# Designing a minibinder against a bacterial DUF3224 protein

The target was a bacterial DUF3224 domain-containing protein.

Target sequence: MLGEMISEGKGKISALRVLPSEGMGPRMEVSFQGSGKLLGQEVTEVGTYISTLMPNGVLNGSGQGLVTTKSGEVATWTGTGVGRPTGRGMAASWRGSICYQTTSQSLSGLNKIAGIFEHEVDENGNTTEKLWEWK

Starting binder sequence: SEDEAEFDRLRRELVPELERLAEEHERSDDPFAVLNRALAFGQRRVKERFGGRLSRMKEAKYAFSLLFDFVEIAKRR

Computed backbone of the complex, before any changes:
């Protein structure tokens, strides 16, 4: 089911905002920024997701972001996932799916890929992520 | 850090009250309401302990840490 690894990177949480629940569990808006590789190219990334705590103790997340190559080409992504809290703050281990959109020629392979991610957040807000193609 | 040490003290002090909230959670017809109440409780106690001097990011971090403490307590019941 997993194809090749298409991305690996690391970053840091840059902002946290508690949101109104509006009939749902506690919600946190989380922004992060980082760098890594995507289809072999060096990239920087910014992203924002909303994390909702479910009654069973699991986090549900949904987000979007922007990836930029050194030459200035861009891709956007959307993603959704499930997280398990692992410590203080936003420390959690996430698994989920991610899809990209781009008009970049060098990144155009992303448009036909459904991705699977692992995203780890530690107690200090440091993040790591790995992405694979779901074949 | 000094803030982390003070927060660790607050976490320990709050365990009995988090236990009482966990009992309420077990009996609740609306478990989201209990989770939201636990968050609000933690937010209030963090503001009280630190006098509003924390950054927004650190306030959120500490409030959600207490919320996860509540969840762990509730799970063990």
């Amino acid at each position: 089911m997993l194809g090749e690894m298409i991305s690996e990177g690391k970053g840091k949480i840059s902002a946290l905002r508690v949101l109104p629940s509006e009939g749902m569990g506690p919600r946190m808006e989380v922004s992060f920024q980082g760098s890594g590789k995507l289809l072999g190219q060096e990239v920087t990334e910014v992203g924002t997701y909303i994390s909702t705590l479910m009654p069973n103790g699991v986090l549900n997340g949904s987000g979007q972001g922007l990836v930029t190559t050194k030459s200035g080409e861009v891709a956007t992504w959307t993603g959704t996932g499930v997280g398990r809290p692992t410590g203080r703050g936003m420390a959690a281990s996430w698994r989920g799916s991610i899809c990209y959109q781009t008009t970049s020629q060098s990144l155009s392979g992303l448009n036909k890929i459904a991705g699977i991610f692992e995203h780890e957040v530690d107690e200090n807000g440091n993040t790591t992520e790995k992405l694979w193609e779901w074949k | 850090s000094e803030d982390e040490a003070e927060f660790d003290r607050l976490r320990r002090e709050l365990v009995p009250e988090l236990e009482r909230l966990a009992e309420e959670h077990e009996r609740s017809d609306d478990p989201f309401a209990v989770l939201n109440r636990a968050l609000a409780f933690g937010q209030r106690r963090v503001k009280e302990r630190f006098g509003g001097r924390l950054s927004r990011m650190k306030e959120a971090k500490y409030a959600f840490s207490l919320l996860f403490d509540f969840v762990e307590i509730a799970k063990r019941r």

All structures and binding effects described here were computed, not observed in experiments.

## Helix 2 and the target loops at P26 and P55

Step 1 made the replacement L35Q in binder helix 2, where leucine had rested against target P26, L53 and P55. With glutamine there, affinity was predicted to rise, and this design became the incumbent, the best so far and the basis for further replacements. Q35 still touched P26 and L53 and hydrogen-bonded to the target backbone at M54 and P55. Its amide probably helped by satisfying backbone groups that leucine could not.

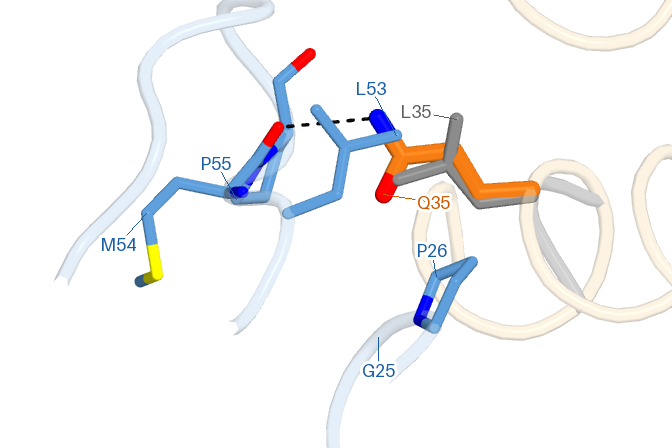
L35Q beside target P26, L53, M54 and P55, with the old side chain gray, the new one orange and target residues blue. Here and below, any dashes link polar atoms that lie close in one sampled model; the discussion ignores those that don't recur across predictions.

Step 2 tried L39F, a turn along the helix, where leucine touched target P26. I judged it a predicted loser for binding and it was dropped. F39 reached target V18 as well as P26, but binder F64 lost both, and binder N36 lost P26. The ring may have displaced its own neighbors.

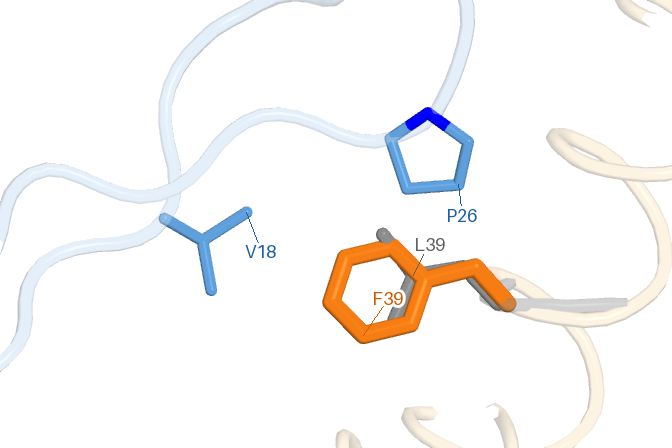
L39F with target V18 and P26.

Step 3, F32A, removed a helix 2 ring that lay against target M24, G25, M54 and P55. This variant's computed binding was on par with the incumbent's, so F32 stayed. Alanine only grazed M24 and G25, while binder H25 gained a hydrogen bond to the backbone of target P55. Despite its broad contact, the ring seemed dispensable.

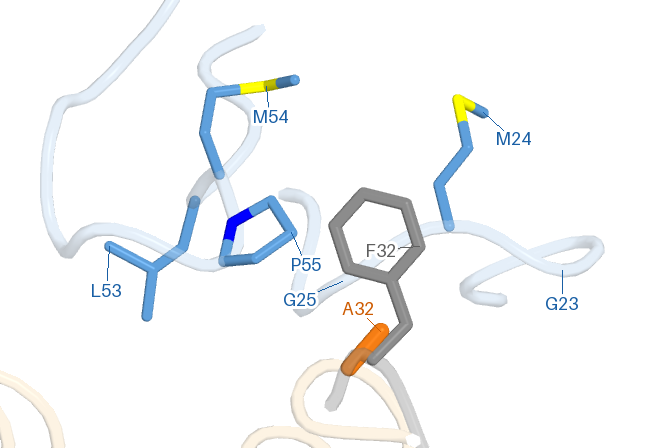
F32A near target M24, G25, M54 and P55.

Step 4 exchanged the same ring for a carboxylate with F32D. Carrying aspartate, the binder was expected to lose much of its affinity. No bound arrangement could be modelled reliably, so contacts offered no explanation. Since alanine had been tolerated, a plausible cause was the cost of drawing a negative charge out of water.

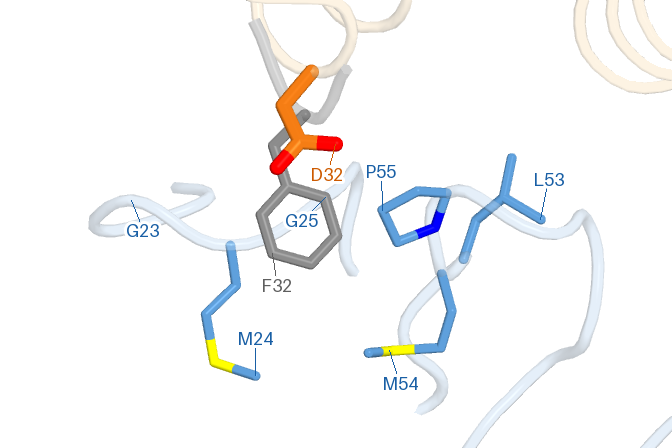
F32D near target M24, G25, M54 and P55.

## The target loops around R88 and M24

Step 5 placed S65D in binder helix 3, where serine touched target R88 and hydrogen-bonded to the backbone of target G89. On the prediction, I called it a heavy loser for binding. D65 kept those contacts, while binder F64 lost target P26, which hardly explained so large a drop. No salt bridge to R88 appeared, so the charge may have gone uncompensated.

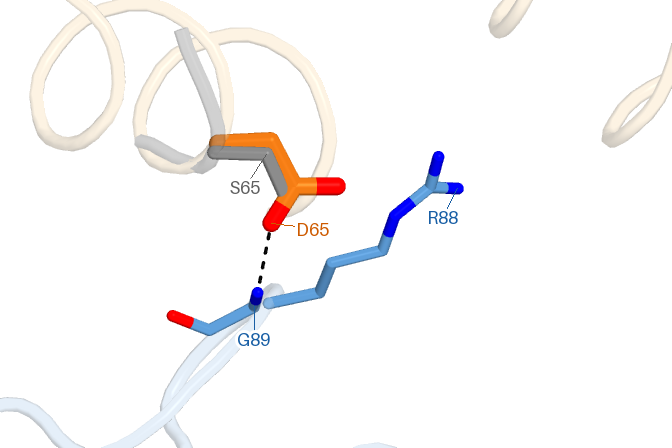
S65D beside target R88 and G89.

Step 6 combined F32Y and N36W. Binder F32 lay against target M24, G25, M54 and P55, while binder N36 hydrogen-bonded to the M24 backbone and touched target G25 and P26. This variant's predicted binding was far weaker than the incumbent's. It found no dependable placement on the target. Added bulk may have crowded the loop, but neither replacement could be blamed individually.

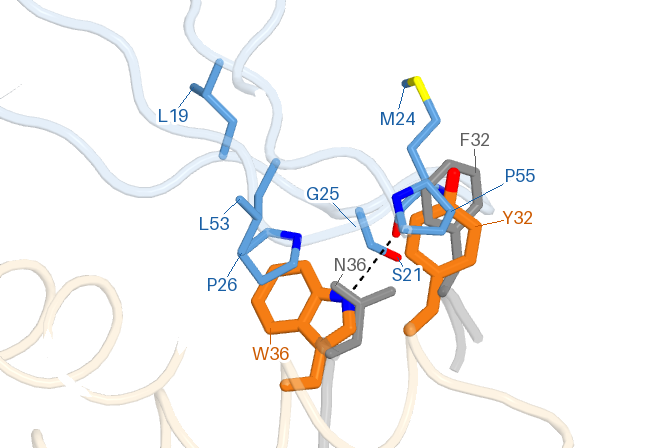
F32Y and N36W with target S21, M24, G25, P26 and P55.

Step 7, N36M, changed only the asparagine bonded to the backbone of target M24. With methionine there, modelled affinity fell steeply. M36 touched target S21 and P26 but made no such bond. Binder Q35 also lost its hydrogen bond to target P55, and binder L39 and M57 lost target P26 and S14, respectively. The asparagine had probably helped to seat helix 2.

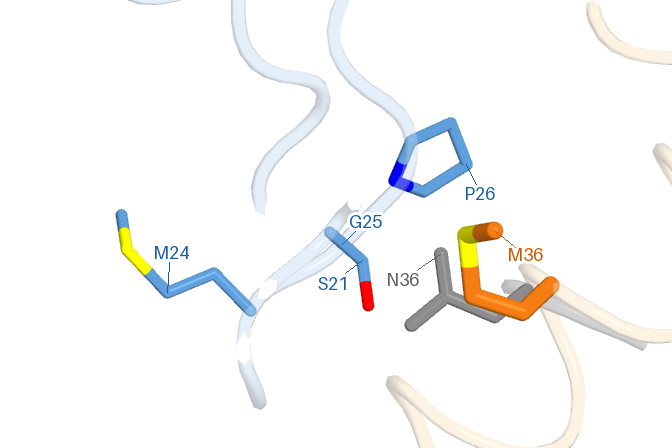
N36M beside target S21, M24, G25 and P26.

Step 8 paired E4D in helix 1 with A60S in helix 3. The glutamate had formed a salt bridge with target R88, and the alanine had touched target L16. I counted the pair a loser for predicted binding. The shorter D4 made no lasting target contact, whereas S60 stayed against L16 and hydrogen-bonded to its backbone. Either the missing salt bridge or a hydroxyl on a nonpolar surface could have been responsible.

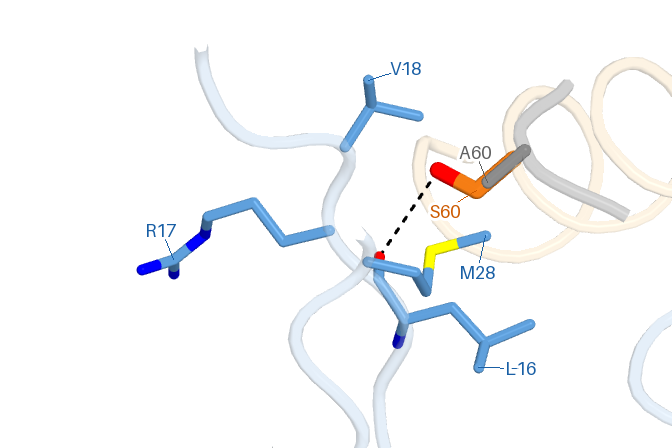
A60S with target L16, R17, V18 and M28.

Step 9, S65A, removed the hydroxyl from the serine that met target R88 and the G89 backbone. This variant's computed binding was stronger than the incumbent's, and A65 was carried forward with Q35. Alanine sat against G89, and binder H25 gained a hydrogen bond to the backbone of target P55. Target R88 lost its salt bridge with binder D8, but also its contact with the like-charged binder R11. Relief of that repulsion, or a better nonpolar fit at G89, may have outweighed the lost polar bonds.

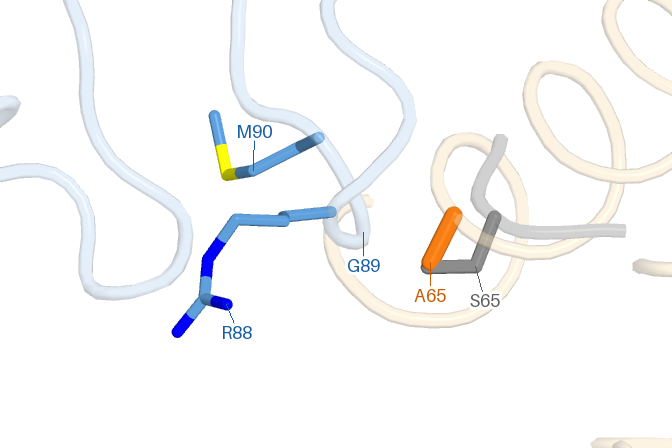
S65A beside target R88, G89 and M90.

## The target strands and their flanking loops

Step 10 combined F32A with F64W. Binder F32 still spanned target M24, G25, M54 and P55, while F64, in binder helix 3, now touched only target M28. With both replacements, affinity was predicted to rise, making this the new incumbent. A32 merely brushed its loop, but W64 covered target P26, R27 and M28. Binder Q35 gained packing against target P55, and binder A60 against M28. Because F32A alone had been neutral in an earlier background, the broader tryptophan ring was the likelier source of the gain.

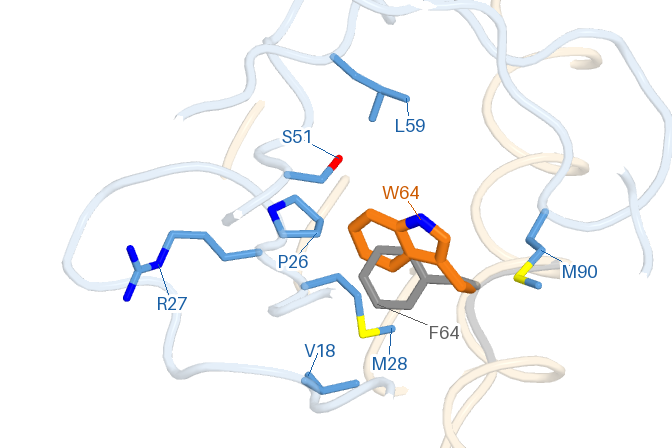
F64W among target V18, P26, R27, M28 and M90.

Step 11 introduced L39Y and F68Y. The leucine had touched target P26, and the phenylalanine, in helix 3, had nestled against target L59, P85 and M90. I rated the pair a severe loser for modelled binding. No trustworthy complex emerged. Extra bulk at binder position 39 or a buried hydroxyl at 68 might have been the cause, but the step could not separate them.

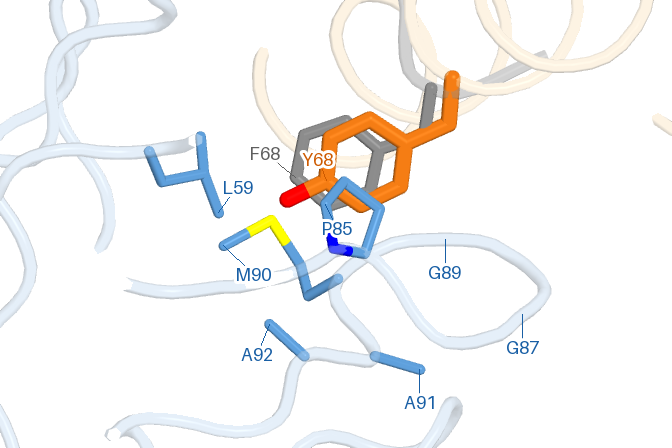
F68Y among target L59, P85 and M90.

Step 12 joined N36K with A65I. The asparagine had bonded to the target M24 backbone and touched G25 and P26, and the alanine had met target G89. This variant's predicted binding about matched that of the incumbent, which was retained. K36 hydrogen-bonded to the backbone of target S21 and lay against S21 and G25, while I65 touched target G89 and M90. Unlike methionine, lysine may have preserved a polar anchor on the loop, though the replacements could also have offset each other.

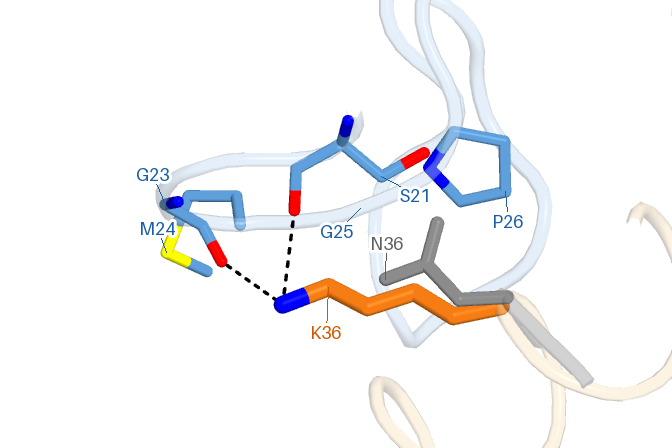
N36K beside target S21, M24, G25 and P26.

Step 13 tried A32H, where alanine scarcely reached target M24 and G25. With histidine, affinity was expected to hold steady, so A32 remained. H32 settled against M24, G25 and target P55. Once again, packing at this position appeared to add little.

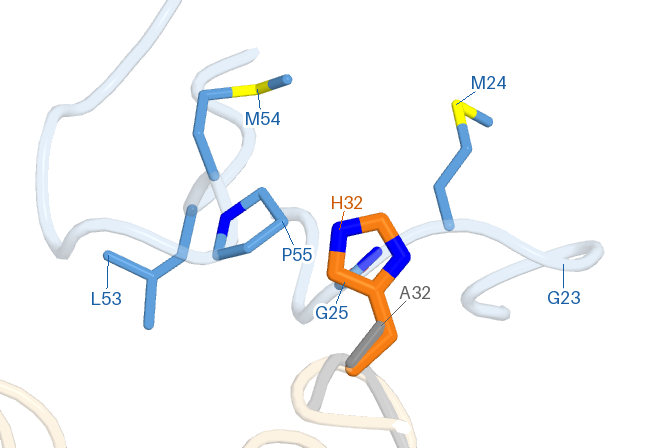
A32H near target M24, G25 and P55.

Step 14, A60I, enlarged the alanine facing target strand residues L16 and M28. I marked it a loser for computed binding. Isoleucine touched the same residues, and binder M57 gained target A15, so the contacts did not explain the decline. A branched side chain may have fitted poorly where the helix ran close to the strands.

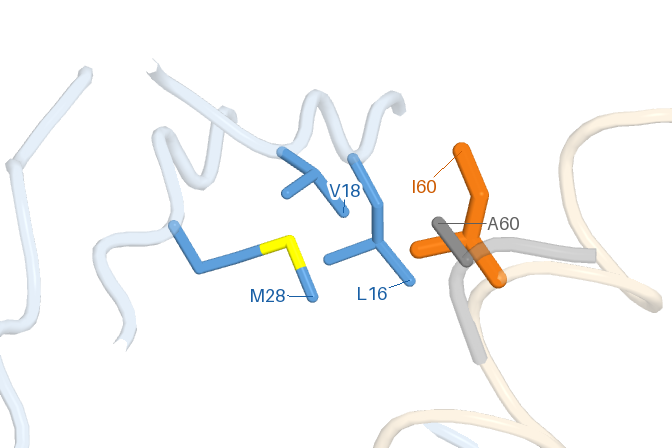
A60I with target L16, V18 and M28.

Step 15, F68Q, replaced the ring lying against target L59, P85 and M90. This variant's modelled binding was weaker than the incumbent's. Q68 kept only P85. Although binder W64 picked up M90, binder A65 and V71 lost target G89 and G57, respectively, and binder R11 again approached target R88. A polar amide was probably a poor substitute on this hydrophobic patch.

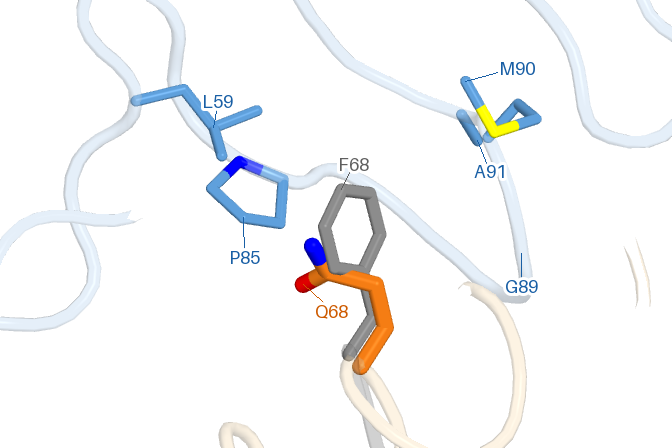
F68Q among target L59, P85 and M90.

Step 16 combined P31V in helix 2 with V71N in helix 3. The proline had touched target P55, and the valine target L53 and G57. With this pair, predicted affinity fell sharply. V31 still met P55, but N71 hardly reached L53, the binder shifted, and its Q35 lost the hydrogen bonds to target M54 and P55. That shift likely drove the decline, though either replacement could have triggered it.

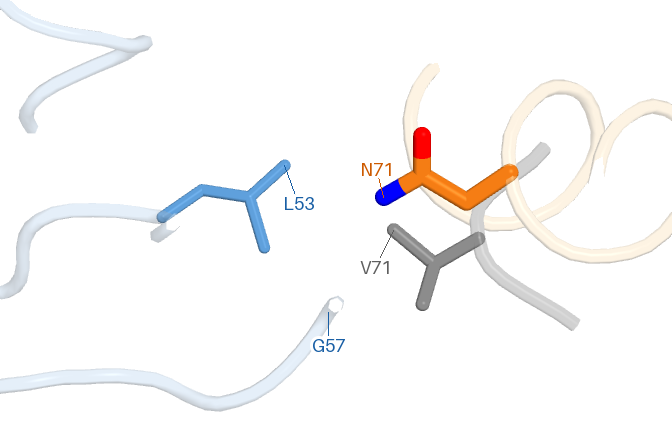
V71N beside target L53 and G57.

## The interface as a whole

The best design came from step 10 and carried F32A, L35Q, F64W and S65A. Its interface was modelled with confidence, and its predicted binding was far better than the starting design's.

Final binder sequence: SEDEAEFDRLRRELVPELERLAEEHERSDDPAAVQNRALAFGQRRVKERFGGRLSRMKEAKYAWALLFDFVEIAKRR

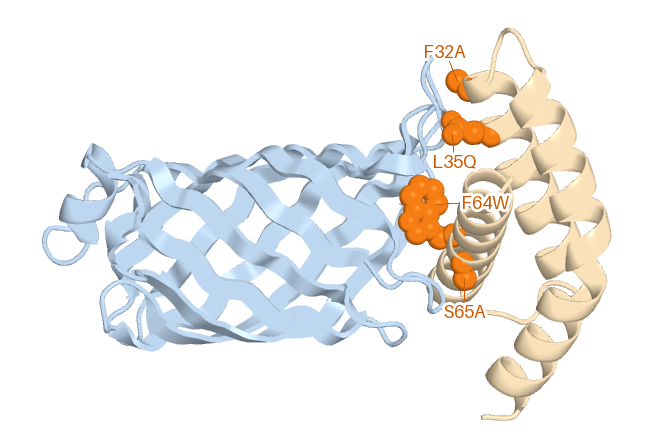
The final complex, with the target pale blue, the binder pale orange and side chains that differ from the start as orange spheres.

On binder helix 2, the predictions favored polar side chains that hydrogen-bond to the target backbone: glutamine at 35 and asparagine, or possibly lysine, at 36. Leucine suited position 39, while 32 accepted alanine, phenylalanine or histidine.

On binder helix 3, they favored a nonpolar face: tryptophan at 64 over target P26, R27 and M28, phenylalanine at 68 against target L59, P85 and M90, and alanines at 60 and 65. Binder P31, M57, L67 and V71 completed the packing, though none was tested alone.

The predictions argued against aspartate at binder positions 32 or 65, methionine at 36, an aromatic ring at 39, isoleucine at 60 and a polar side chain at 68. Overall, they favored a binder that covered the target's hydrophobic patches while keeping its hydrogen bonds to the neighboring backbone.